The target is a DUF3846 domain-containing protein from Ammoniphilus, and the binder is a small helical protein of 89 residues.

Target sequence: MIKIMLKLPGQEQADPREVKSVQDLEKLMEGEFELTEDDQLPGIYILVNEEARGVKAHNFTIQSEGAHDWVYGPSVMLAMQDDQATSLTEQQIEQIHAYFASARMYK

Starting binder sequence: SERRETIKLIYVVRLKIFKRLIASPRFRRYFEEKGLNPEELLEIMEELIENLDGLSEEQLERVERFFSRIFRPFMEEMRRRRERRRRRR

Backbone model:
């Protein structure tokens, strides 16, 4: 079991969940996923469903390598320790909470 | 088993990260300098993920050691380059 955060469109905060398999992730993501990052969340990877673009609701905006990009549909955030996916720590969960608390919906 | 499902999850995440990194020419060159063909490694990783359930525990340990030797230093080097770029710009 790996502890992750799930952010849904229309929700202000991400909620903790536990996953044990790729199938659990794909179910939460409503499809296949790719990974990206936000410059403000080092060590945390953001899963995105690229097929959701233009089809599912806008969720939030990220800044990656100085560029903005839009996340559509459900999004999972997970941690990496070296080269392995691991559970988010309490500090990382607090970082994600602060991230969404300070993030305004910029149109 | 639950352990094998967790191992498969780890390898899928590694694959997704690897795909993201080799889209950059400079990170692609890093692998080429070590004698690795990024496309061949990507294909090997995809086949491995599809066949993980068929591997013995001994085979899984060898696969894990192989990928840890490749990806751990690679991830550390990419993080250091990102931090240097951020500080200079």

The binder's first helix supplies most of the interface. Its Leu9 rests against the target's Ile2, Ser21 and Leu25, Val12 meets Val22, and Val13 and Ile17 cover Met80, with Ala85 and Tyr45 alongside. Charged residues frame this greasy strip: the binder's Arg14 pairs with the target's Asp83, Lys16 with Glu34, and Arg20 with Glu37. Helix 4 adds Phe71, Arg72 and Arg82, which face the acidic target residues Asp83, Asp82 and Glu37. The structures and binding effects described here are all computed, and only experiments could confirm them.

Would the binder's interface with the target be damaged by Glu5→Gln, Lys16→Asn, Arg72→His and Arg82→Lys together? In the starting design, our first reference, Glu5 grazes the target's Lys20 and Ser21. Lys16 lies on Phe33 and Leu35, pairs with Glu34 and hydrogen-bonds to Phe33's backbone. Arg72 pairs with Asp82 and Asp83, and Arg82 with Glu37.

Prediction: yes, binding likely suffers badly, and the reference stays. The mutant has no trustworthy modelled placement, so its new contacts are unknown. Weaker charge pairing may contribute, but four replacements share the blame.

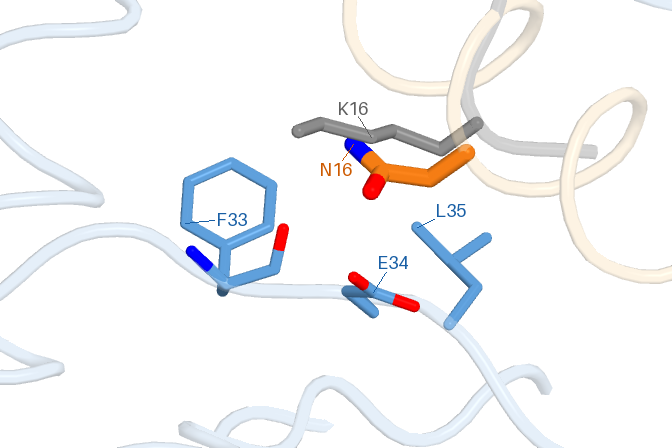
Lys16→Asn beside the target's Phe33, Glu34 and Leu35, with the old side chain gray, the new one orange and the target blue. Throughout, dashed lines are the polar contacts of just the one model drawn; the description keeps to bonds found in a majority of the models.

Is Lys16→Ser, made alone, tolerated without loss of affinity? It removes the same contacts with Phe33, Leu35 and Glu34.

Prediction: no, some affinity is lost, and the reference is kept. The model can't place this mutant reliably either. Serine is short and uncharged, so it probably can't replace lysine's reach or its pairing with Glu34.

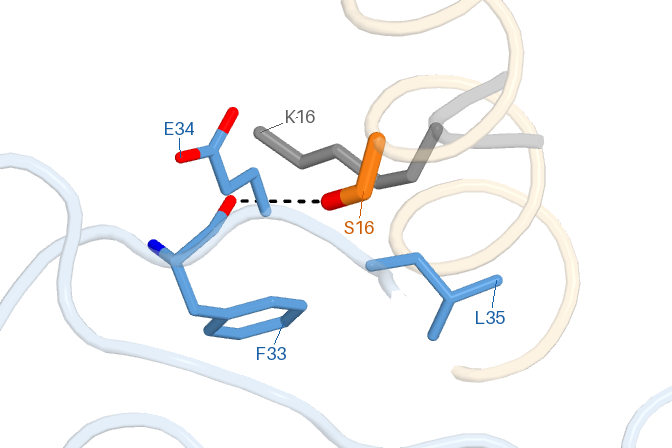
Lys16→Ser near the target's Phe33, Glu34 and Leu35.

Does the combination of Lys8→Gln, Ile17→Lys, Ser68→Trp and Phe71→Tyr leave binding intact? Lys8 brushes the target's Val22, Ile17 sits on Tyr45 and Met80, Ser68 skims Asp83, and Phe71 rests on Asp83.

Prediction: no, affinity drops sharply, and the reference is unchanged. No dependable pose emerges. A charged lysine is likely a poor match for Met80, though the other three replacements can't be cleared.

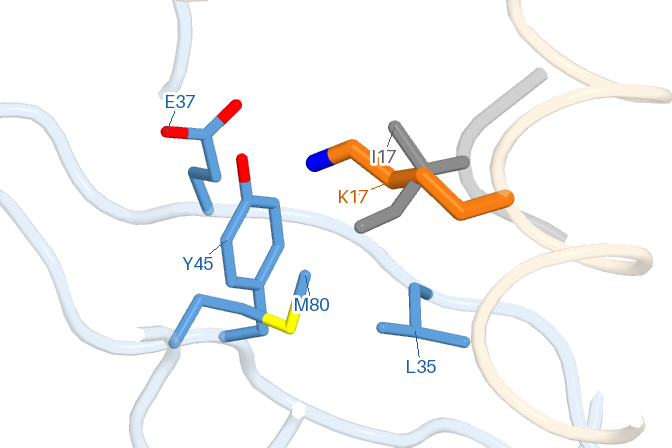
Ile17→Lys laid onto the earlier design's pose, with the target's Leu35, Glu37, Tyr45 and Met80.

If the binder carried Arg14→Lys and Arg20→Ala, would its binding get stronger? Arg14 pairs with the target's Asp83 and hydrogen-bonds to its backbone, while Arg20 pairs with Glu37.

Prediction: no, it would weaken greatly, so the reference remains. The mutant's placement is too uncertain to read. Alanine can't pair with Glu37, which is one plausible loss; lysine at position 14 keeps the charge, so its share is unclear.

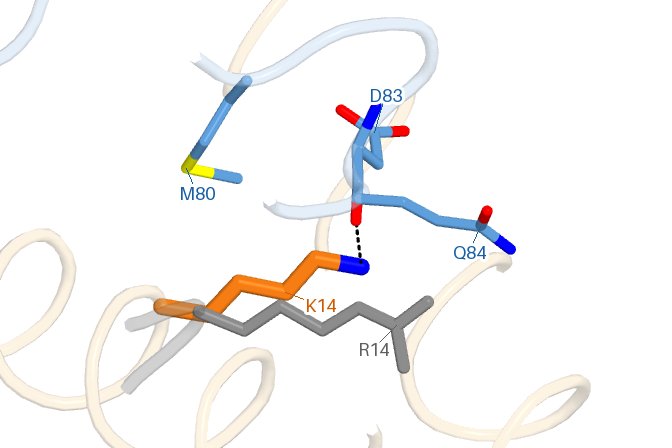
Arg14→Lys near the target's Met80, Asp83 and Gln84.

If Leu9→Ala, Arg14→Gln, Phe71→Met and Arg72→Thr were adopted, would they be worth keeping? Leu9 fills the space by the target's Ile2, Ser21 and Leu25. Arg14, Phe71 and Arg72 all touch Asp83, and Arg72 also pairs with Asp82.

Prediction: no, binding declines steeply, and the reference holds its place. The model settles on no clear arrangement. The mutant gives up both greasy bulk and positive charge, a likely double cost that can't be divided among the four.

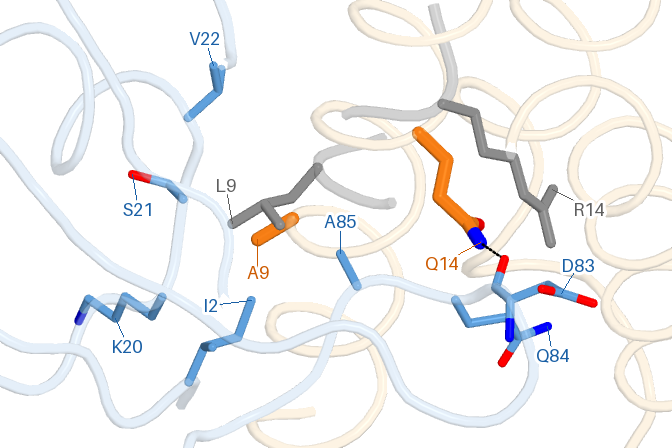
Leu9→Ala and Arg14→Gln with the target's Ile2, Lys20, Ser21, Val22, Asp83, Gln84 and Ala85.

Does the mutant with Lys8→Arg, Arg14→Met, Ser68→Gly and Arg72→His retain, exceed or fall short of the reference's binding? Lys8 and Ser68 make only slight contact, with the target's Val22 and Asp83. Arg14 and Arg72 carry the charge pairing with Asp83.

Prediction: it falls far short, and the reference carries on. Its pose can't be trusted in detail. Methionine has no charge to offer Asp83, a probable part of the problem.

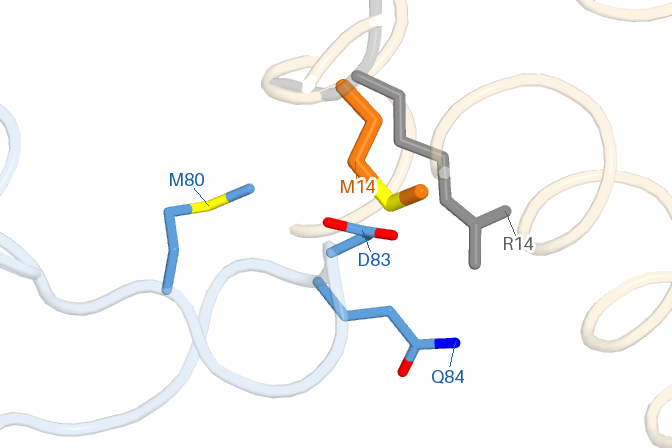
Arg14→Met near the target's Met80, Asp83 and Gln84.

Would Val13→Ile with Phe71→Tyr damage the interface? Val13 touches the target's Met80 and Ala85, and Phe71 lies on Asp83.

Prediction: no, the pair likely benefits binding, and this mutant becomes the reference. Ile13 now reaches Phe33, Leu35, Leu78 and Met80, while Tyr71 stays on Asp83. Arg14's salt bridge with Asp83 drops out of the model. The larger aliphatic side chain probably helps, although the two replacements aren't separated.

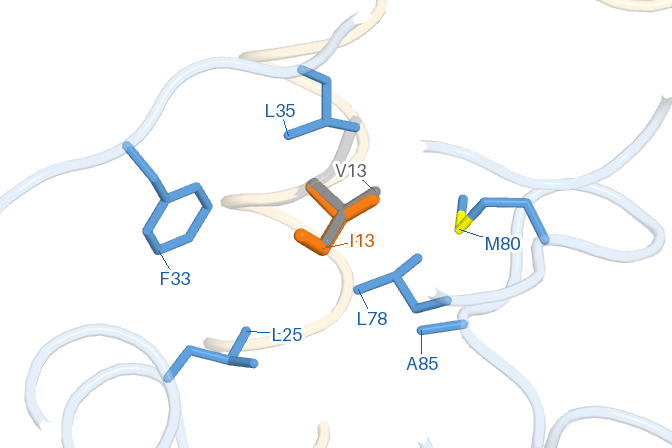
Val13→Ile among the target's Leu25, Phe33, Leu35, Leu78, Met80 and Ala85.

Is Ile10→Arg tolerated without loss of affinity? In the reference, Ile10 rests against the target's Gln84.

Prediction: no, affinity is expected to fall, and the reference stays. Arg10 still covers Gln84 and adds a hydrogen bond to it, but Arg20 loses its salt bridge with Glu37 and Arg72 its own with Asp83. The long, charged side chain may disturb its surroundings more than its new bond repays.

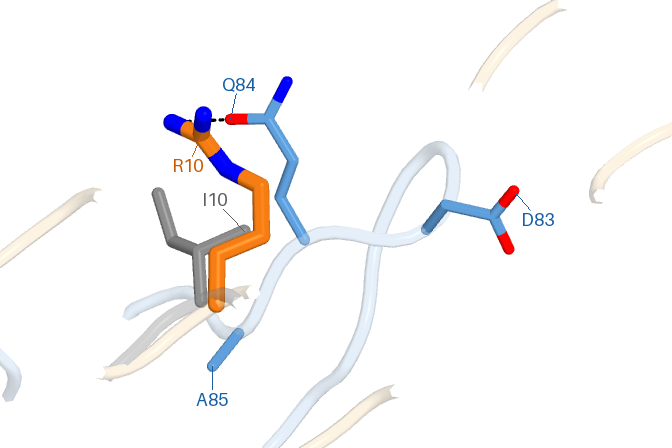
Ile10→Arg beside the target's Asp83, Gln84 and Ala85.

Does a mutant with Arg14→Thr, Ile22→Leu, Arg26→Phe and Arg82→Ala keep its affinity intact? Arg14 packs against the target's Asp83 and hydrogen-bonds to its backbone. Ile22 has no lasting contact, Arg26 grazes Glu65, and Arg82 pairs with Glu37.

Prediction: no, affinity drops heavily, leaving the reference in place. The modelled pose is unreliable. Three arginines disappear near acidic residues, a likely but unseparated cause.

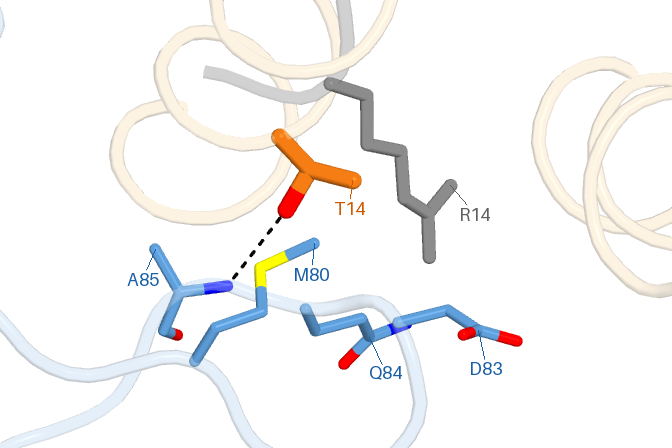
Arg14→Thr near the target's Met80, Asp83, Gln84 and Ala85.

If the binder carried Leu9→Met and Ile13→Arg, would its binding get stronger? Leu9 sits against the target's Ile2, Val22 and Leu25, and Ile13 covers Phe33, Leu35, Leu78 and Met80.

Prediction: no, it would weaken severely, and the reference survives. The model gives no firm placement. Arginine's charge is probably unwelcome among those greasy residues, though Leu9→Met may also matter.

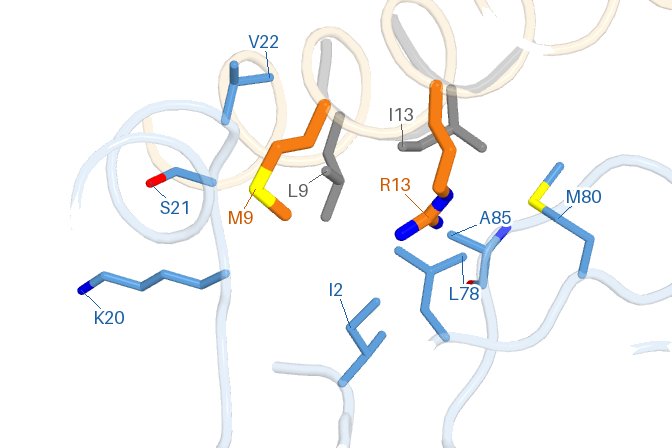
Leu9→Met and Ile13→Arg laid onto the earlier design's pose, with the target's Ile2, Lys20, Ser21, Val22, Leu78, Met80 and Ala85.

Would Ile17→Gln, Tyr71→Ser, Arg72→Lys and Arg79→Gln be worth keeping? Ile17 touches the target's Leu35, Tyr45 and Met80, Tyr71 lies on Asp83, and Arg72 pairs with Asp83 and bonds to Asp82's backbone. Arg79 has no steady contact.

Prediction: no, binding declines, and the reference is retained. Gln17 keeps only a hydrogen bond to Tyr45, Ser71 touches nothing lasting, and Lys72 merely brushes Asp83. Lost greasy contact is a likely factor, shared among four replacements.

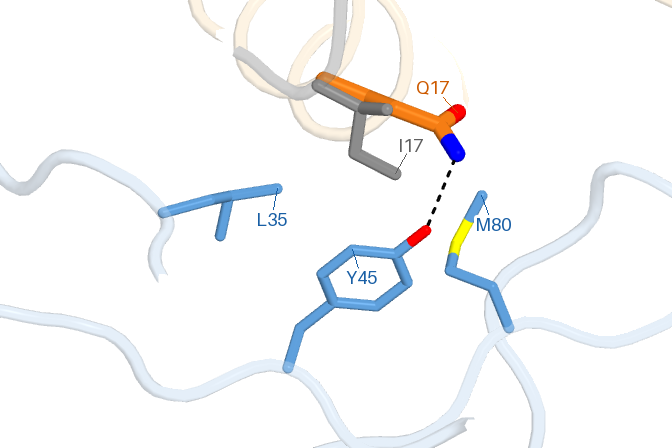
Ile17→Gln with the target's Leu35, Tyr45 and Met80.

Does Ile17→Met alone retain, exceed or fall short of the reference's binding? The same isoleucine contacts with Leu35, Tyr45 and Met80 are at stake.

Prediction: it exceeds it, and the mutant is the new reference. Met17 stays on Leu35 and Tyr45, Ile13 gains Ala85, and Arg82 pairs with the target's Glu65, while Arg72 loses its salt bridge with Asp83. Methionine is longer but still greasy, which plausibly suits this patch.

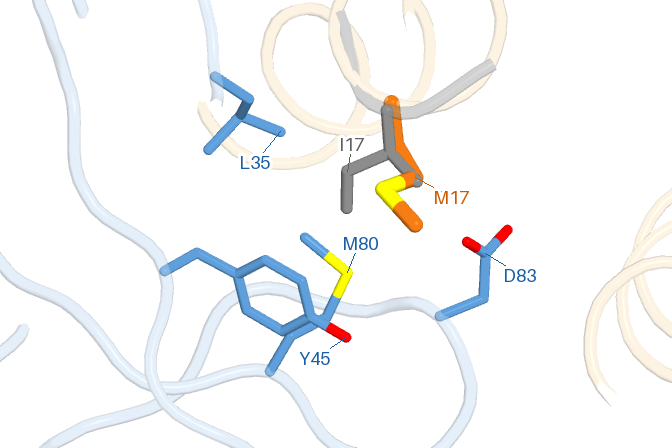
Ile17→Met with the target's Leu35, Tyr45, Met80 and Asp83.

Would Arg20→Tyr, Phe74→Arg and Met75→Arg together damage the interface? Arg20 pairs with the target's Glu37 and hydrogen-bonds to Thr36 and Ser64. Phe74 has no steady contact, and Met75 skims Asp83.

Prediction: no, binding likely benefits, and this mutant takes over as the reference. Tyr20 covers Leu35, Thr36 and Glu37 and hydrogen-bonds to Glu37. Arg74 bonds to Tyr45, and Arg75 lies on Asp82. Tyrosine's mix of ring and polar group may suit this edge, but the gain belongs to all three.

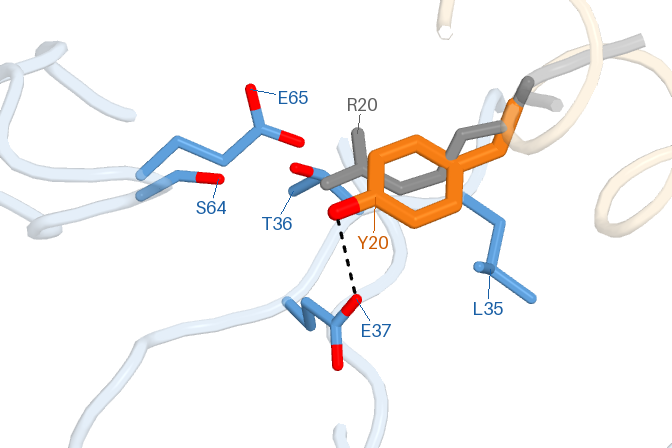
Arg20→Tyr near the target's Leu35, Thr36, Glu37, Ser64 and Glu65.

Are Leu9→Phe, Ile13→Met and Glu64→Arg tolerated without loss of affinity? Leu9 now touches the target's Ile2, Val19, Lys20, Ser21, Val22 and Leu25. Ile13 covers Leu78, Met80 and Ala85, and Glu64 grazes Gln84.

Prediction: no, much affinity is lost, and the reference stands. The binder shifts in the model. Phe9 and Met13 still make many greasy contacts, but Thr6 loses its backbone bond with Lys20. The contacts don't fully explain so large a drop.

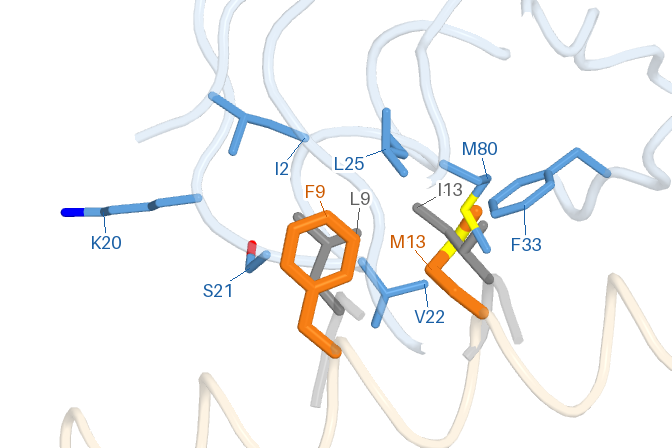
Leu9→Phe and Ile13→Met with the target's Ile2, Lys20, Ser21, Val22, Leu25, Phe33 and Met80.

Do Glu5→Asp and Ile10→Asn leave binding intact? Glu5 rests on the target's Ser21, and Ile10 lightly touches Ile2, Gln84 and Ala85.

Prediction: no, affinity drops, so the reference is kept. Asp5 stays on Ser21, and Asn10 meets Gln84 and hydrogen-bonds to Ala85's backbone. Thr6, however, loses its bonds with Lys20. Swapping a greasy side chain for a polar one may cost more than the new bond returns.

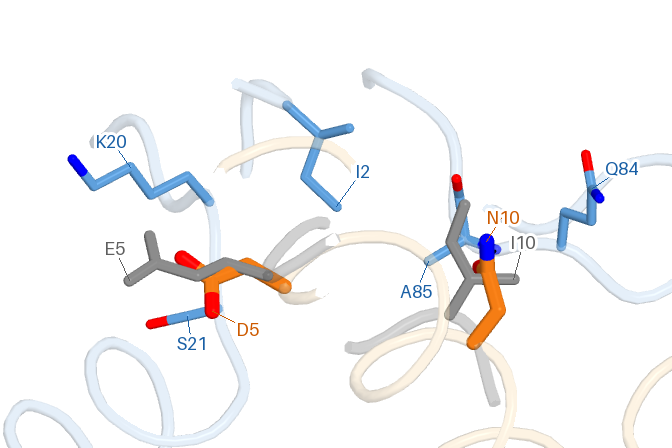
Glu5→Asp and Ile10→Asn with the target's Ile2, Lys20, Ser21, Gln84 and Ala85.

If the binder carried Arg14→Ile and Phe67→Thr, would its binding get stronger? Arg14 lies on the target's Asp83 and pairs with it, while Phe67 has no steady contact.

Prediction: no, it would weaken greatly, and the reference remains. Ile14 only brushes Asp83, and Thr67 still touches nothing lasting. Losing the charge pairing is a likely cause, though Phe67→Thr isn't ruled out.

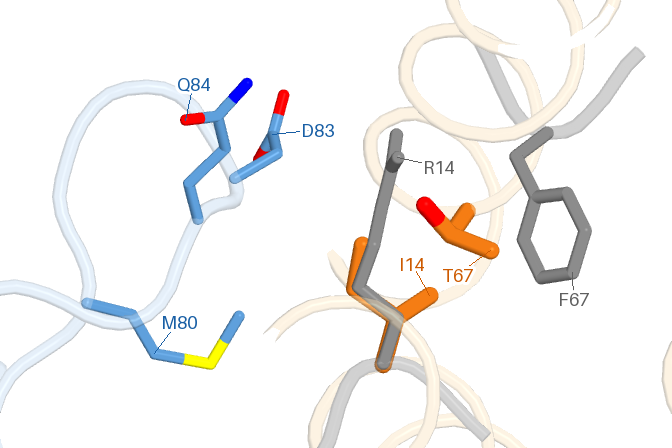
Arg14→Ile, from the mutant that also carries Phe67→Thr, near the target's Met80, Asp83 and Gln84.

Would Glu5→Asp, Lys16→Gln, Ser24→Asn and Tyr71→Met be worth keeping? Glu5 sits on the target's Ser21 and Tyr71 on Asp83. Lys16 covers Phe33, bonds to its backbone and pairs with Glu34. Ser24 has no steady contact.

Prediction: yes, binding improves, and the mutant becomes the reference. Asp5 and Met71 keep their neighbors, and Gln16 stays on Phe33 without the salt bridge. Thr6 also bonds to Met1's backbone, and Val12 reaches Phe33. These added contacts may help, but no single replacement earns the credit.

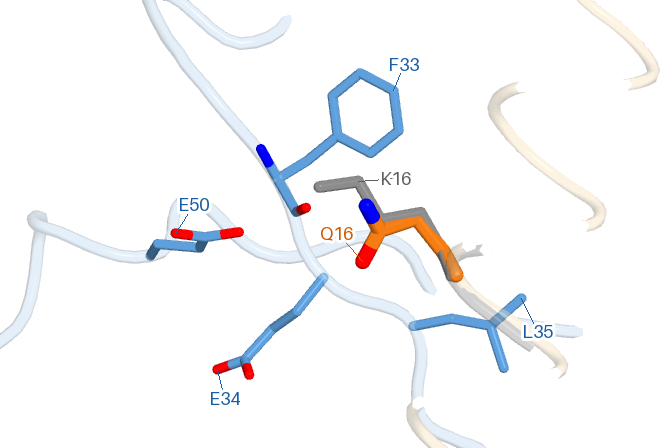
Lys16→Gln near the target's Phe33, Glu34, Leu35 and Glu50.

Does Arg14→His alone retain, exceed or fall short of the reference's binding? Arg14 lies on the target's Asp83 and Gln84 and pairs with Asp83.

Prediction: it falls far short, and the reference is unchanged. His14 touches Met80, Asp83 and Gln84 and bonds to Asp83's backbone, but the salt bridge is gone, as are Thr6's bonds with Lys20. Histidine usually carries less positive charge than arginine, a probable reason.

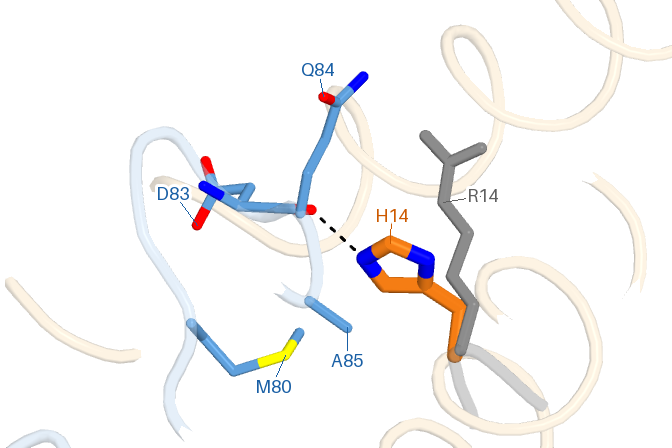
Arg14→His near the target's Met80, Asp83, Gln84 and Ala85.

The overall best is therefore the mutant that brought in Gln16 and Met71, with a predicted large gain over the starting design.

Final binder sequence: SERRDTIKLIYVIRLQMFKYLIANPRFRRYFEEKGLNPEELLEIMEELIENLDGLSEEQLERVERFFSRIMRPRREEMRRRRERRRRRR

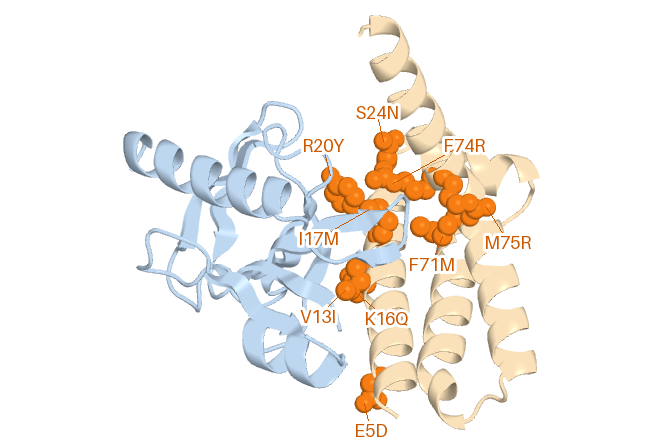
The whole final complex, with the target pale blue, the binder pale orange and the side chains that differ from the start shown as orange spheres.

What the predictions favor is a first helix with a greasy face and a few well-placed polar or charged residues. Leu9 belongs by the target's Ile2, Val22 and Leu25; alanine, methionine and phenylalanine all appear there in mutants that lose, though never alone. Position 10 favors isoleucine over arginine, and probably over asparagine. Position 13 wants a mid-sized aliphatic such as isoleucine against Leu78 and Met80, and position 17 favors methionine, with lysine and glutamine appearing only in losing combinations.

Arg14 is the residue to protect. Every mutant that replaces it is predicted to bind far worse, and histidine does so alone. Position 16 needs enough length to cover the target's Phe33: serine alone is predicted to hurt, while glutamine sits in an improved design, so the salt bridge with Glu34 seems dispensable. Tyrosine at position 20 suits the edge formed by Leu35, Thr36 and Glu37.

On helix 4, arginines at 74 and 75 accompany a predicted gain near Tyr45 and Asp82, and position 71 accepts tyrosine or methionine over Asp83 in improved designs. Avoid charge in the greasy strip and, more tentatively, the loss of arginines facing the target's acidic loops.